Q: The target is the late competence development protein ComFB from Gammaproteobacteria: MKLNDDIHNYYEHLVVDHIQALGLHQRFDDEFLADLCCLVLNQLPPRYIRYEVDMAFFLSADKRMEMDMQVQDAVDKGVKFLEKRRADERDAKD

The starting binder is a nanobody: QVQLQESGGGLVQPGGSLRLSCAASGFTFSDESMNWVRQAPEKGLEWVSAIYSVGNLTYYKDSVKGRFTVSRDNAKNTLYLQMNSLKPEDAAQYYCAKGNYTPGGPEFYRGQGTQVTVSS

A model of the two together, with the target as the first chain:
Amino acid sequence: MKLNDDIHNYYEHLVVDHIQALGLHQRFDDEFLADLCCLVLNQLPPRYIRYEVDMAFFLSADKRMEMDMQVQDAVDKGVKFLEKRRADERDAKD
Amino acid sequence: QVQLQESGGGLVQPGGSLRLSCAASGFTFSDESMNWVRQAPEKGLEWVSAIYSVGNLTYYKDSVKGRFTVSRDNAKNTLYLQMNSLKPEDAAQYYCAKGNYTPGGPEFYRGQGTQVTVSS
Repeated sequence: MKLNDDIHNYYEHLVVDHIQALGLHQRFDDEFLADLCCLVLNQLPPRYIRYEVDMAFFLSADKRMEMDMQVQDAVDKGVKFLEKRRADERDAKD
Repeated sequence: QVQLQESGGGLVQPGGSLRLSCAASGFTFSDESMNWVRQAPEKGLEWVSAIYSVGNLTYYKDSVKGRFTVSRDNAKNTLYLQMNSLKPEDAAQYYCAKGNYTPGGPEFYRGQGTQVTVSS
């Protein structure tokens, strides 16, 4: 049995918003961004929903701001980590 | 321990300018994304602006874009917010903040804040 395609983590929206606002899609290739999304989402608490209106209905402005700061921190650290990993991989290849 | 100390608030007329500062200690400032948030009386916290540690990447609430500029000086462990073309709706207690997703601590850290008052 396969999970319904409508089930997703609400943090996915916040992560995409941060990537776009920072212009990371212009700085990094699709493989980097995919790795980044995985790293970031795995550090954040699960917020699975089917309908975005459900989260908007129950989410206070203070809680939304806390979630945005958590995403911001995870994205920042994830970029630093992946850049270092890719630099180390290039150095190992000569 | 994370410590954040805001300063530079005051009273200005509409259209005026202020520059806020935030002195940071207790963490490696250059490694952290930093935020400005604000709170008007009897309202919740509102996010205003962020500056990421990666490059000079900045992000603003739509209502302050073009008027506010966030910056940082990593050598001085200081975050800044240059506020131009101030409006009455910008009046609030302003805080610098950093996120925290470490279990057992608060969801984010902020200082005591600095008051910005805009009046004719």

How does it sit on the target?

A: All structures and effects on binding described here are computed predictions, not laboratory measurements. Numbering runs sequentially along each chain, without an antibody scheme.

The nanobody covers a mostly helical surface. Its CDR1 and CDR2 loops meet at target Asp76, which hydrogen-bonds to binder Ser33, Ser53 and the backbone of Val54. Framework residues and CDR3 lie against target Met65 and Met69.

Q: Taking that as the parent sequence, how is binding affected by Asp31Ser?

A: Negatively, in the prediction. Asp31 in CDR1 hydrogen-bonds through its backbone to target Lys80, and the mutant has no reliable placement. Serine has the same backbone, so the lost negative charge may be what matters.

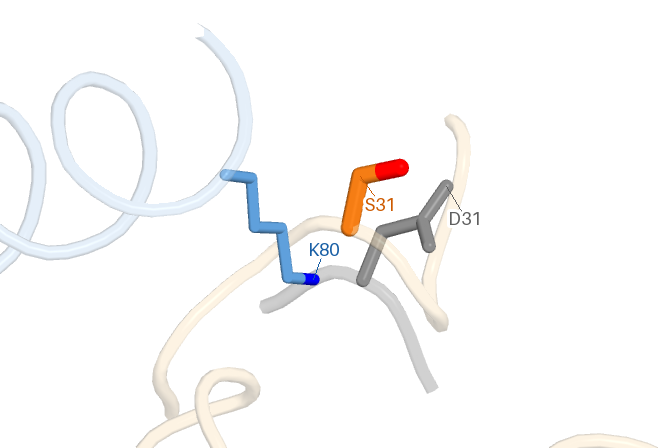
Asp31Ser near target Lys80, with the old side chain gray, the new one orange and target residues blue. In every panel, a dashed line is a polar contact in that particular model; a bond that most other predictions lack is treated as absent in the text.

Q: Is Glu32Lys with Tyr101Leu predicted to strengthen or weaken binding?

A: Neither; predicted binding stays about the same, and the parent sequence is kept. In CDR1, Glu32 forms a salt bridge with target Lys77 but sits near the like charge of target Asp73; lysine reverses that arrangement. In CDR3, leucine loses tyrosine's hydrogen bond to target Gln43, still rests on target Gln70 and Asp73, and adds Ala74. The backbone bonds from binder Ser53 and Val54 to target Asp76 also go. Gains and losses may cancel.

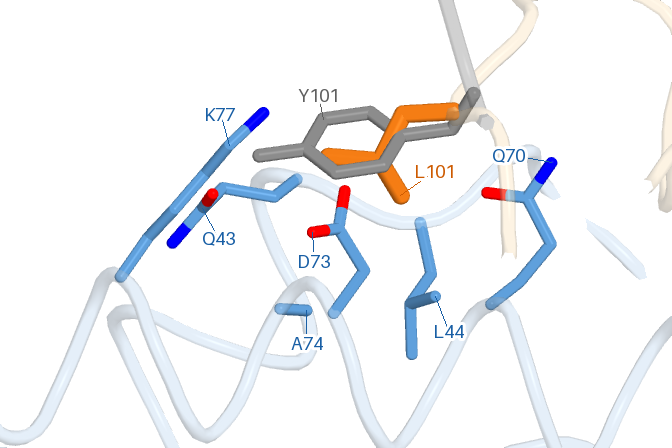
Tyr101Leu among target Gln43, Gln70, Asp73 and Ala74.

Q: Where does Asp31Arg land relative to the parent sequence?

A: Below it, with no dependable pose predicted. Aspartate's backbone bonds to target Lys80, and putting a positive side chain beside that lysine plausibly causes repulsion.

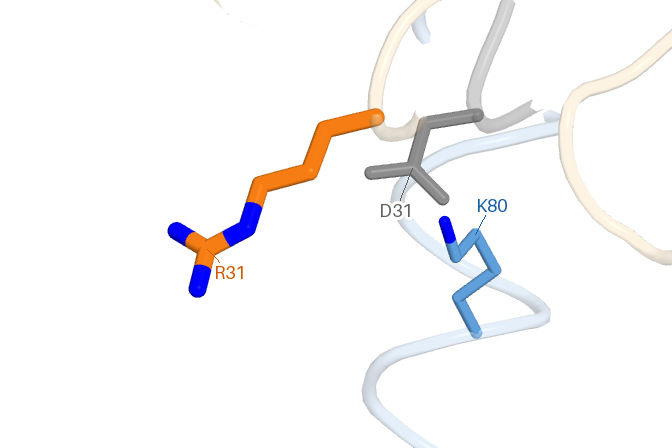
Asp31Arg beside target Lys80.

Q: Would you expect Ser53Trp with Ala97Met to loosen the binder's hold?

A: Yes, the predicted hold loosens, and the mutant's position is uncertain. Ser53 in CDR2 hydrogen-bonds to target Asp76 and Lys80, while Ala97 in CDR3 touches target Met69. Either larger residue could crowd the interface, but their effects cannot be separated.

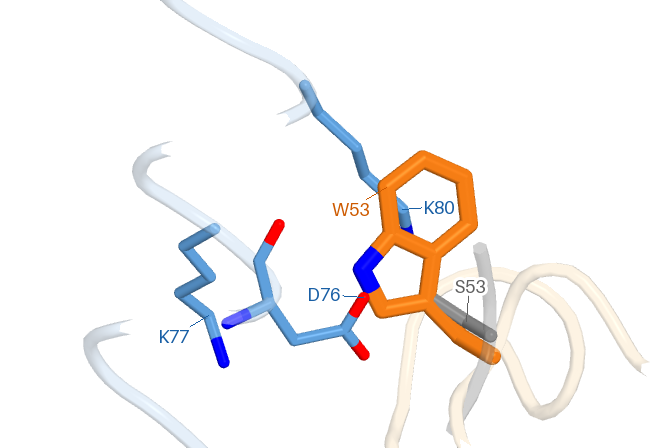
Ser53Trp laid onto the parent pose, with target Asp76, Lys77 and Lys80.

Q: If we introduce Tyr52Val and Ser53Thr, should the binder improve?

A: No, expect a decline. Tyr52 in CDR2 hydrogen-bonds to target His18 and lies against target Leu22, Gln72 and Asp76. No convincing pose emerges for the mutant. Valine may be too short, or threonine's methyl group may disturb the bonds serine makes.

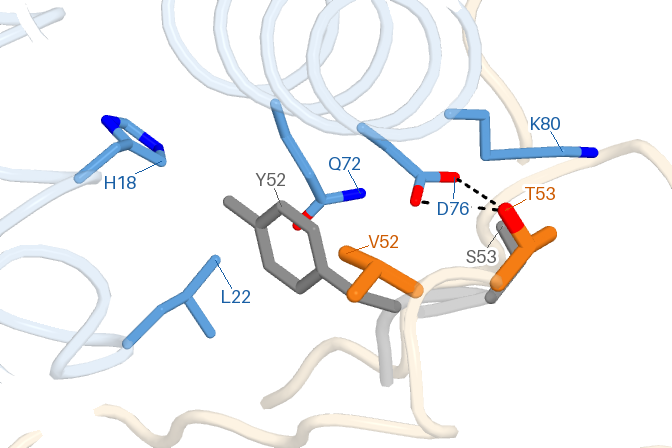
Tyr52Val and Ser53Thr with target His18, Leu22, Gln72, Asp76 and Lys80.

Q: Does Asp31Glu strengthen or weaken the complex?

A: It does neither in the model, so Asp31 stays. Glutamate only grazes target Lys80, without the backbone bond. Since serine and arginine both fare worse, negative charge seems to count for more here than that bond.

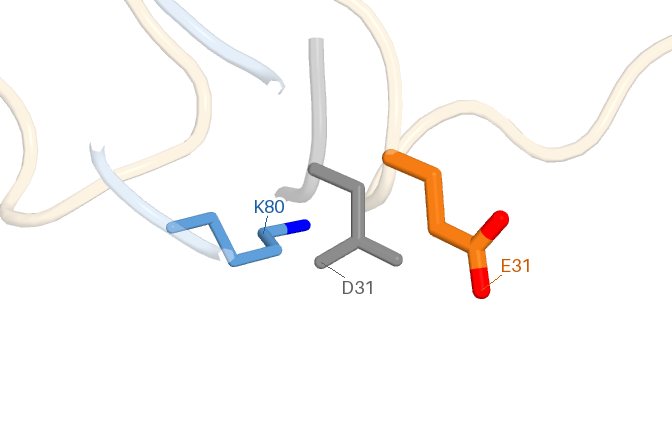
Asp31Glu next to target Lys80.

Q: How is binding affected by Asn35Trp with Ser53Tyr?

A: Negatively, as modelled. Asn35 in CDR1 touches target Met69 and hydrogen-bonds to target Gln72, while binder Ser53 bonds to target Asp76 and Lys80. With rings replacing both small polar residues, the mutant finds no settled position, and either could be responsible.

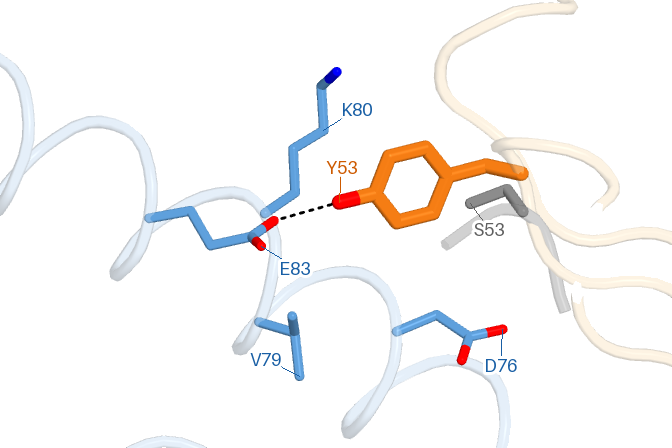
Ser53Tyr with target Asp76, Val79, Lys80 and Glu83.

Q: Is Gly55Arg predicted to strengthen or weaken binding?

A: It is predicted to strengthen it. Gly55 in CDR2 makes no consistent contact, whereas arginine reaches target Glu83 and forms a salt bridge. That apparently outweighs the nearby positive charge of target Arg27. This mutant becomes the parent sequence.

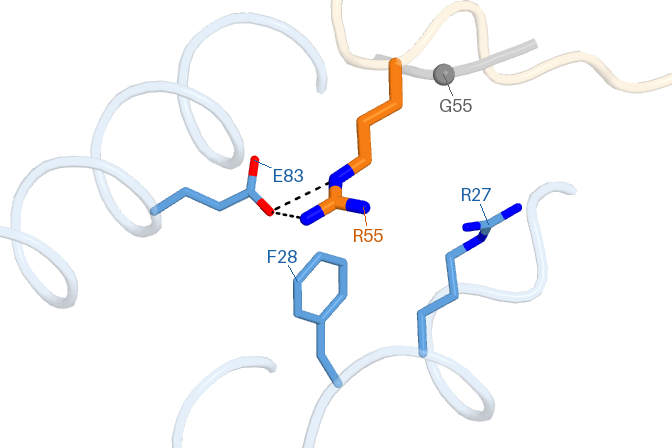
Gly55Arg with target Arg27, Phe28 and Glu83.

Q: Where does Tyr52Val alone land relative to this parent sequence?

A: Far below it in predicted binding. Tyrosine here lies against target Leu22, Gln72, Val75 and Asp76, and the mutant cannot be placed reliably. Valine, short and branched close to the backbone, probably cannot fill that space.

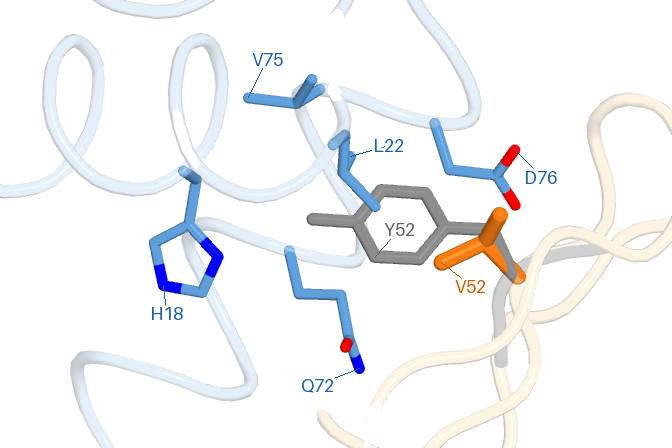
Tyr52Val among target Leu22, Gln72, Val75 and Asp76.

Q: Would you expect Lys98Ala to loosen the hold?

A: Yes, the computed hold loosens greatly, leaving no clear pose. Lys98 in CDR3 only brushes target Met69, so its contacts do not explain the loss. It might support the loop's shape.

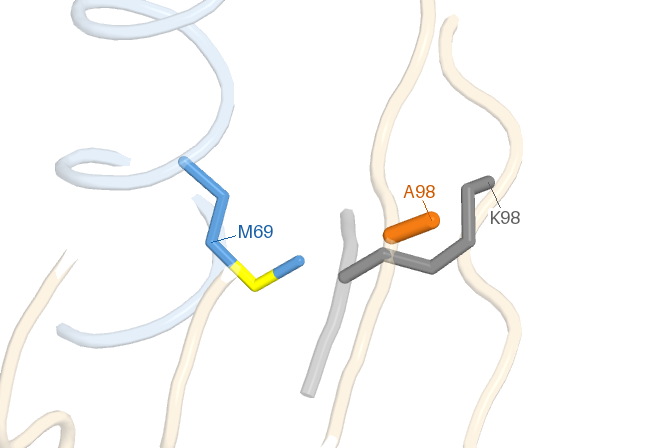
Lys98Ala near target Met69.

Q: If we introduce Asn35Tyr, should we expect improvement?

A: No, expect a steep decline. Asparagine fits against target Met69 while hydrogen-bonding to target Gln72. The mutant's placement is doubtful, perhaps because the ring is too large for that spot.

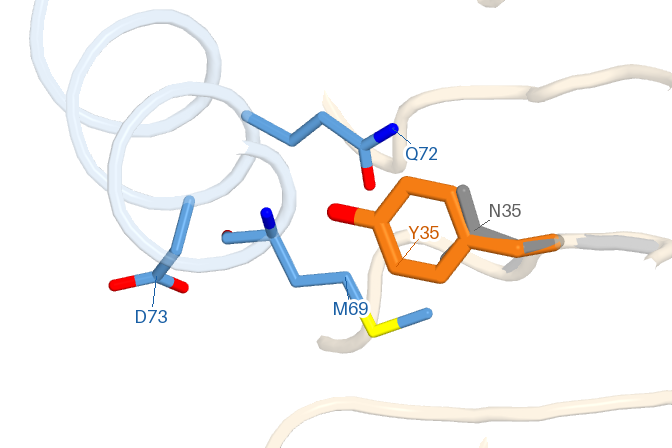
Asn35Tyr laid onto the parent pose, with target Met69, Gln72 and Asp73.

Q: Does Val54Lys strengthen or weaken the complex?

A: It weakens the predicted complex sharply, and no trustworthy pose remains. Val54 in CDR2 nestles against target Asp76, Val79 and Lys80. Lysine likely sacrifices that compact fit while bringing a like charge toward target Lys80.

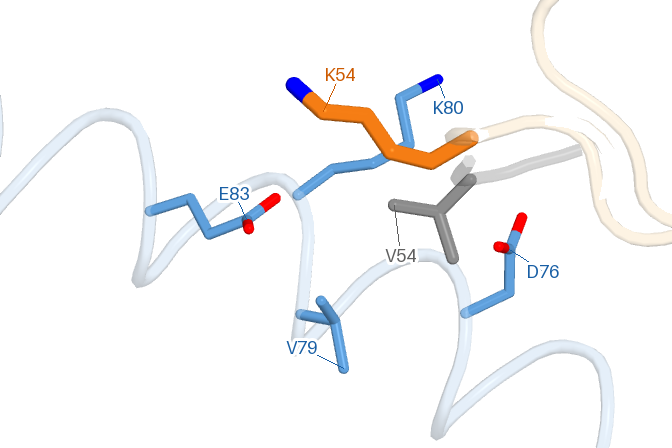
Val54Lys with target Asp76, Val79, Lys80 and Glu83.

Q: How is binding affected by Tyr52Leu?

A: Very positively, in the prediction. Leucine keeps tyrosine's contacts with target Leu22, Gln72 and Asp76 and drops the one with Val75, so contacts alone do not explain the gain. It may reach where valine cannot while fitting more easily than the ring. Leu52 joins Arg55 in the parent sequence.

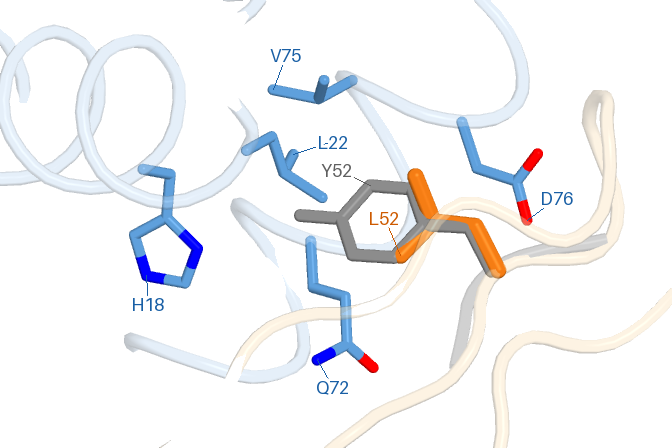
Tyr52Leu among target Leu22, Gln72, Val75 and Asp76.

Q: Is Ser33Asp with Tyr101Leu predicted to strengthen or weaken binding?

A: It is predicted to weaken it greatly, with the pose unresolved. Binder Ser33 touches target Gln72 and hydrogen-bonds to target Asp76. Binder Tyr101 now bonds to the backbone of target Met69 and leans on target Gln70 and Asp73. Aspartate could repel target Asp76, but leucine also removes a bonding hydroxyl, so neither takes the blame alone.

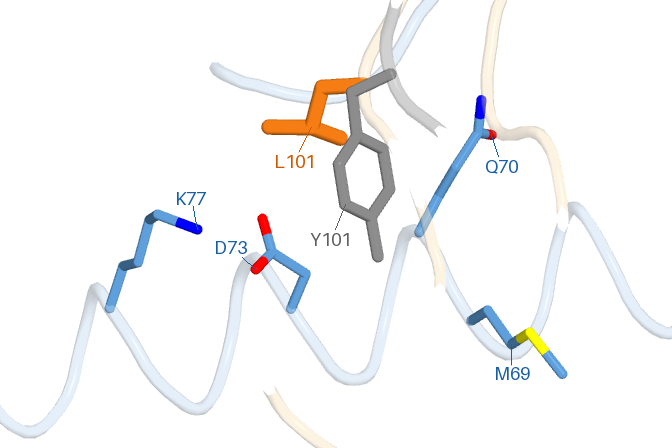
Tyr101Leu laid onto the parent pose, with target Met69, Gln70 and Asp73.

Q: Where does Ser53Tyr land on its own?

A: Far below the parent sequence, with no credible pose computed. Serine engages target Asp76 through both backbone and side chain, and bonds to target Lys80 too. Tyrosine's hydroxyl presumably sits too far out to do the same job.

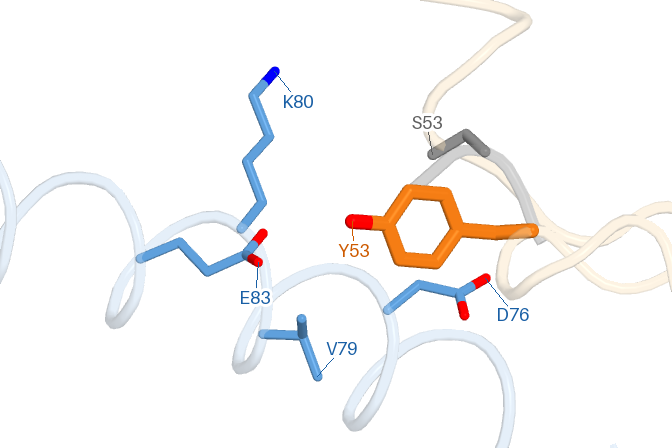
Ser53Tyr beside target Asp76, Val79, Lys80 and Glu83.

Q: Would you expect Gly99Leu with Phe108Met to loosen the hold?

A: No, the predicted hold tightens. In CDR3, Gly99 hardly reaches target Met69, whereas leucine rests on it and on target Gln70. Methionine keeps phenylalanine's contacts with target Met65 and Met69 but leaves Asp62.

Binder Tyr101 also moves its hydrogen bond from the target Met69 backbone to target Asp73, binder Pro106 meets target Gln70, and binder Glu107 is no longer close to the target's acidic Asp62 and Glu66. Better packing and less repulsion may both help. Neither substitution is isolated, and both enter the parent sequence.

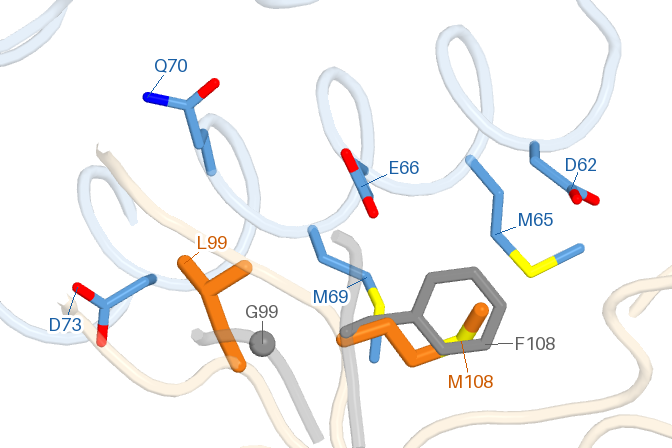
Gly99Leu and Phe108Met with target Asp62, Met65, Met69 and Gln70.

Q: If we introduce Pro106Lys, should the binder improve?

A: No, expect a large decline. Proline sits against target Gln70, and the mutant has no well-defined position. A flexible lysine may cost both that contact and the rigidity proline gives CDR3.

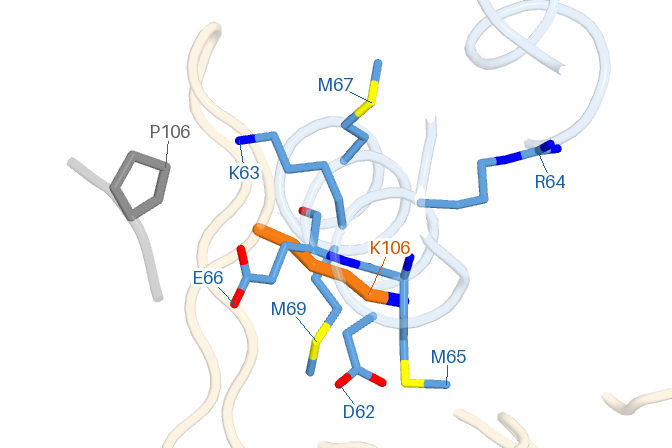
Pro106Lys laid onto the parent pose, with target Asp62, Met65, Glu66 and Met69.

Q: Does Tyr101Arg with Met108Lys strengthen or weaken the complex?

A: It greatly weakens the modelled complex, and the pose changes. Tyrosine touches and hydrogen-bonds to target Asp73. Arginine forms a salt bridge there, bonds to target Gln43 and Gln70, and touches target Ala74. Lysine, however, makes no lasting contact, whereas methionine covers target Met65 and Met69. Losing that nonpolar cover may outweigh the new bonds, though the substitutions are not separated.

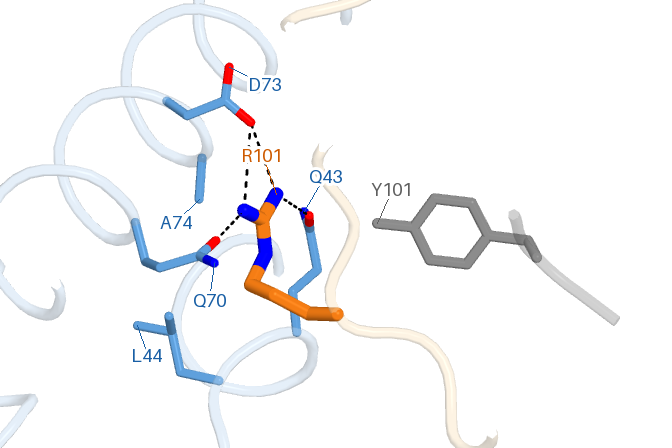
Tyr101Arg, with the old binder laid onto the new pose, near target Gln43, Gln70, Asp73 and Ala74.

Q: How is binding affected by Ser53Ile with Val54Ile?

A: Very negatively, by prediction. Both backbone bonds to target Asp76 survive, but Ile53 merely touches that aspartate with its side chain, losing serine's hydroxyl bonds to it and to target Lys80. Ile54 keeps target Asp76 and Val79 but loses Lys80, and binder Ser33 comes off target Gln72. The missing hydroxyl is a plausible cause, though either substitution may contribute.

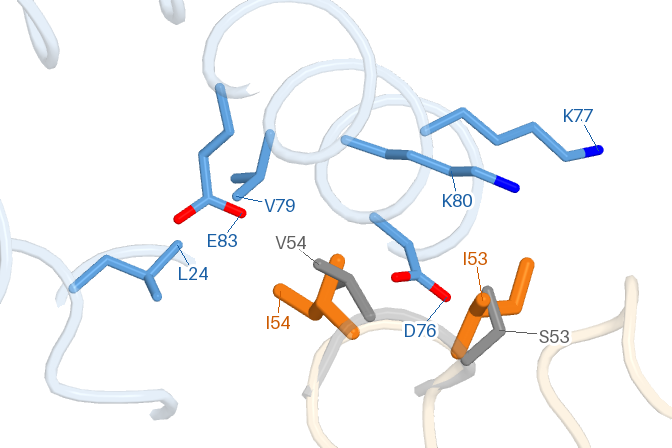
Ser53Ile and Val54Ile with target Asp76, Val79 and Lys80.

Q: Which design comes out best overall?

A: The one carrying Tyr52Leu, Gly55Arg, Gly99Leu and Phe108Met, which has a confidently modelled interface and is predicted to bind far better than the start: QVQLQESGGGLVQPGGSLRLSCAASGFTFSDESMNWVRQAPEKGLEWVSAILSVRNLTYYKDSVKGRFTVSRDNAKNTLYLQMNSLKPEDAAQYYCAKLNYTPGGPEMYRGQGTQVTVSS

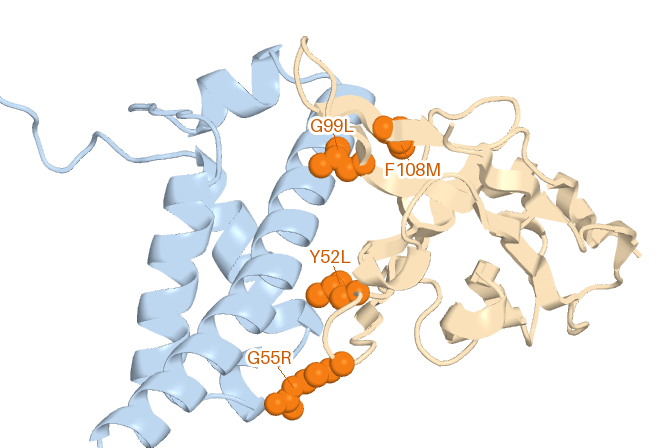
The whole final complex, with the target pale blue, the binder pale orange and side chains that differ from the start as orange spheres.

Q: What does this target want from a binder?

A: The predictions favor small polar residues at the center: binder Ser33 and Ser53 bonding to target Asp76, and binder Asn35 to target Gln72. Around them they favor moderately sized nonpolar side chains, with binder Leu52 against target Leu22, Val54 against target Val79, and the Leu99 and Met108 pair over target Met65, Met69 and Gln70. At the edges, they favor binder Arg55 reaching target Glu83 and an acidic residue at binder position 31, while binder Tyr101 meets target Asp73.

They disfavor bulky rings at binder positions 35 and 53, valine at 52, and positive charge at 31, 54 and possibly 108. They also favor keeping binder Lys98 and Pro106, which seem to matter more than their light contacts suggest.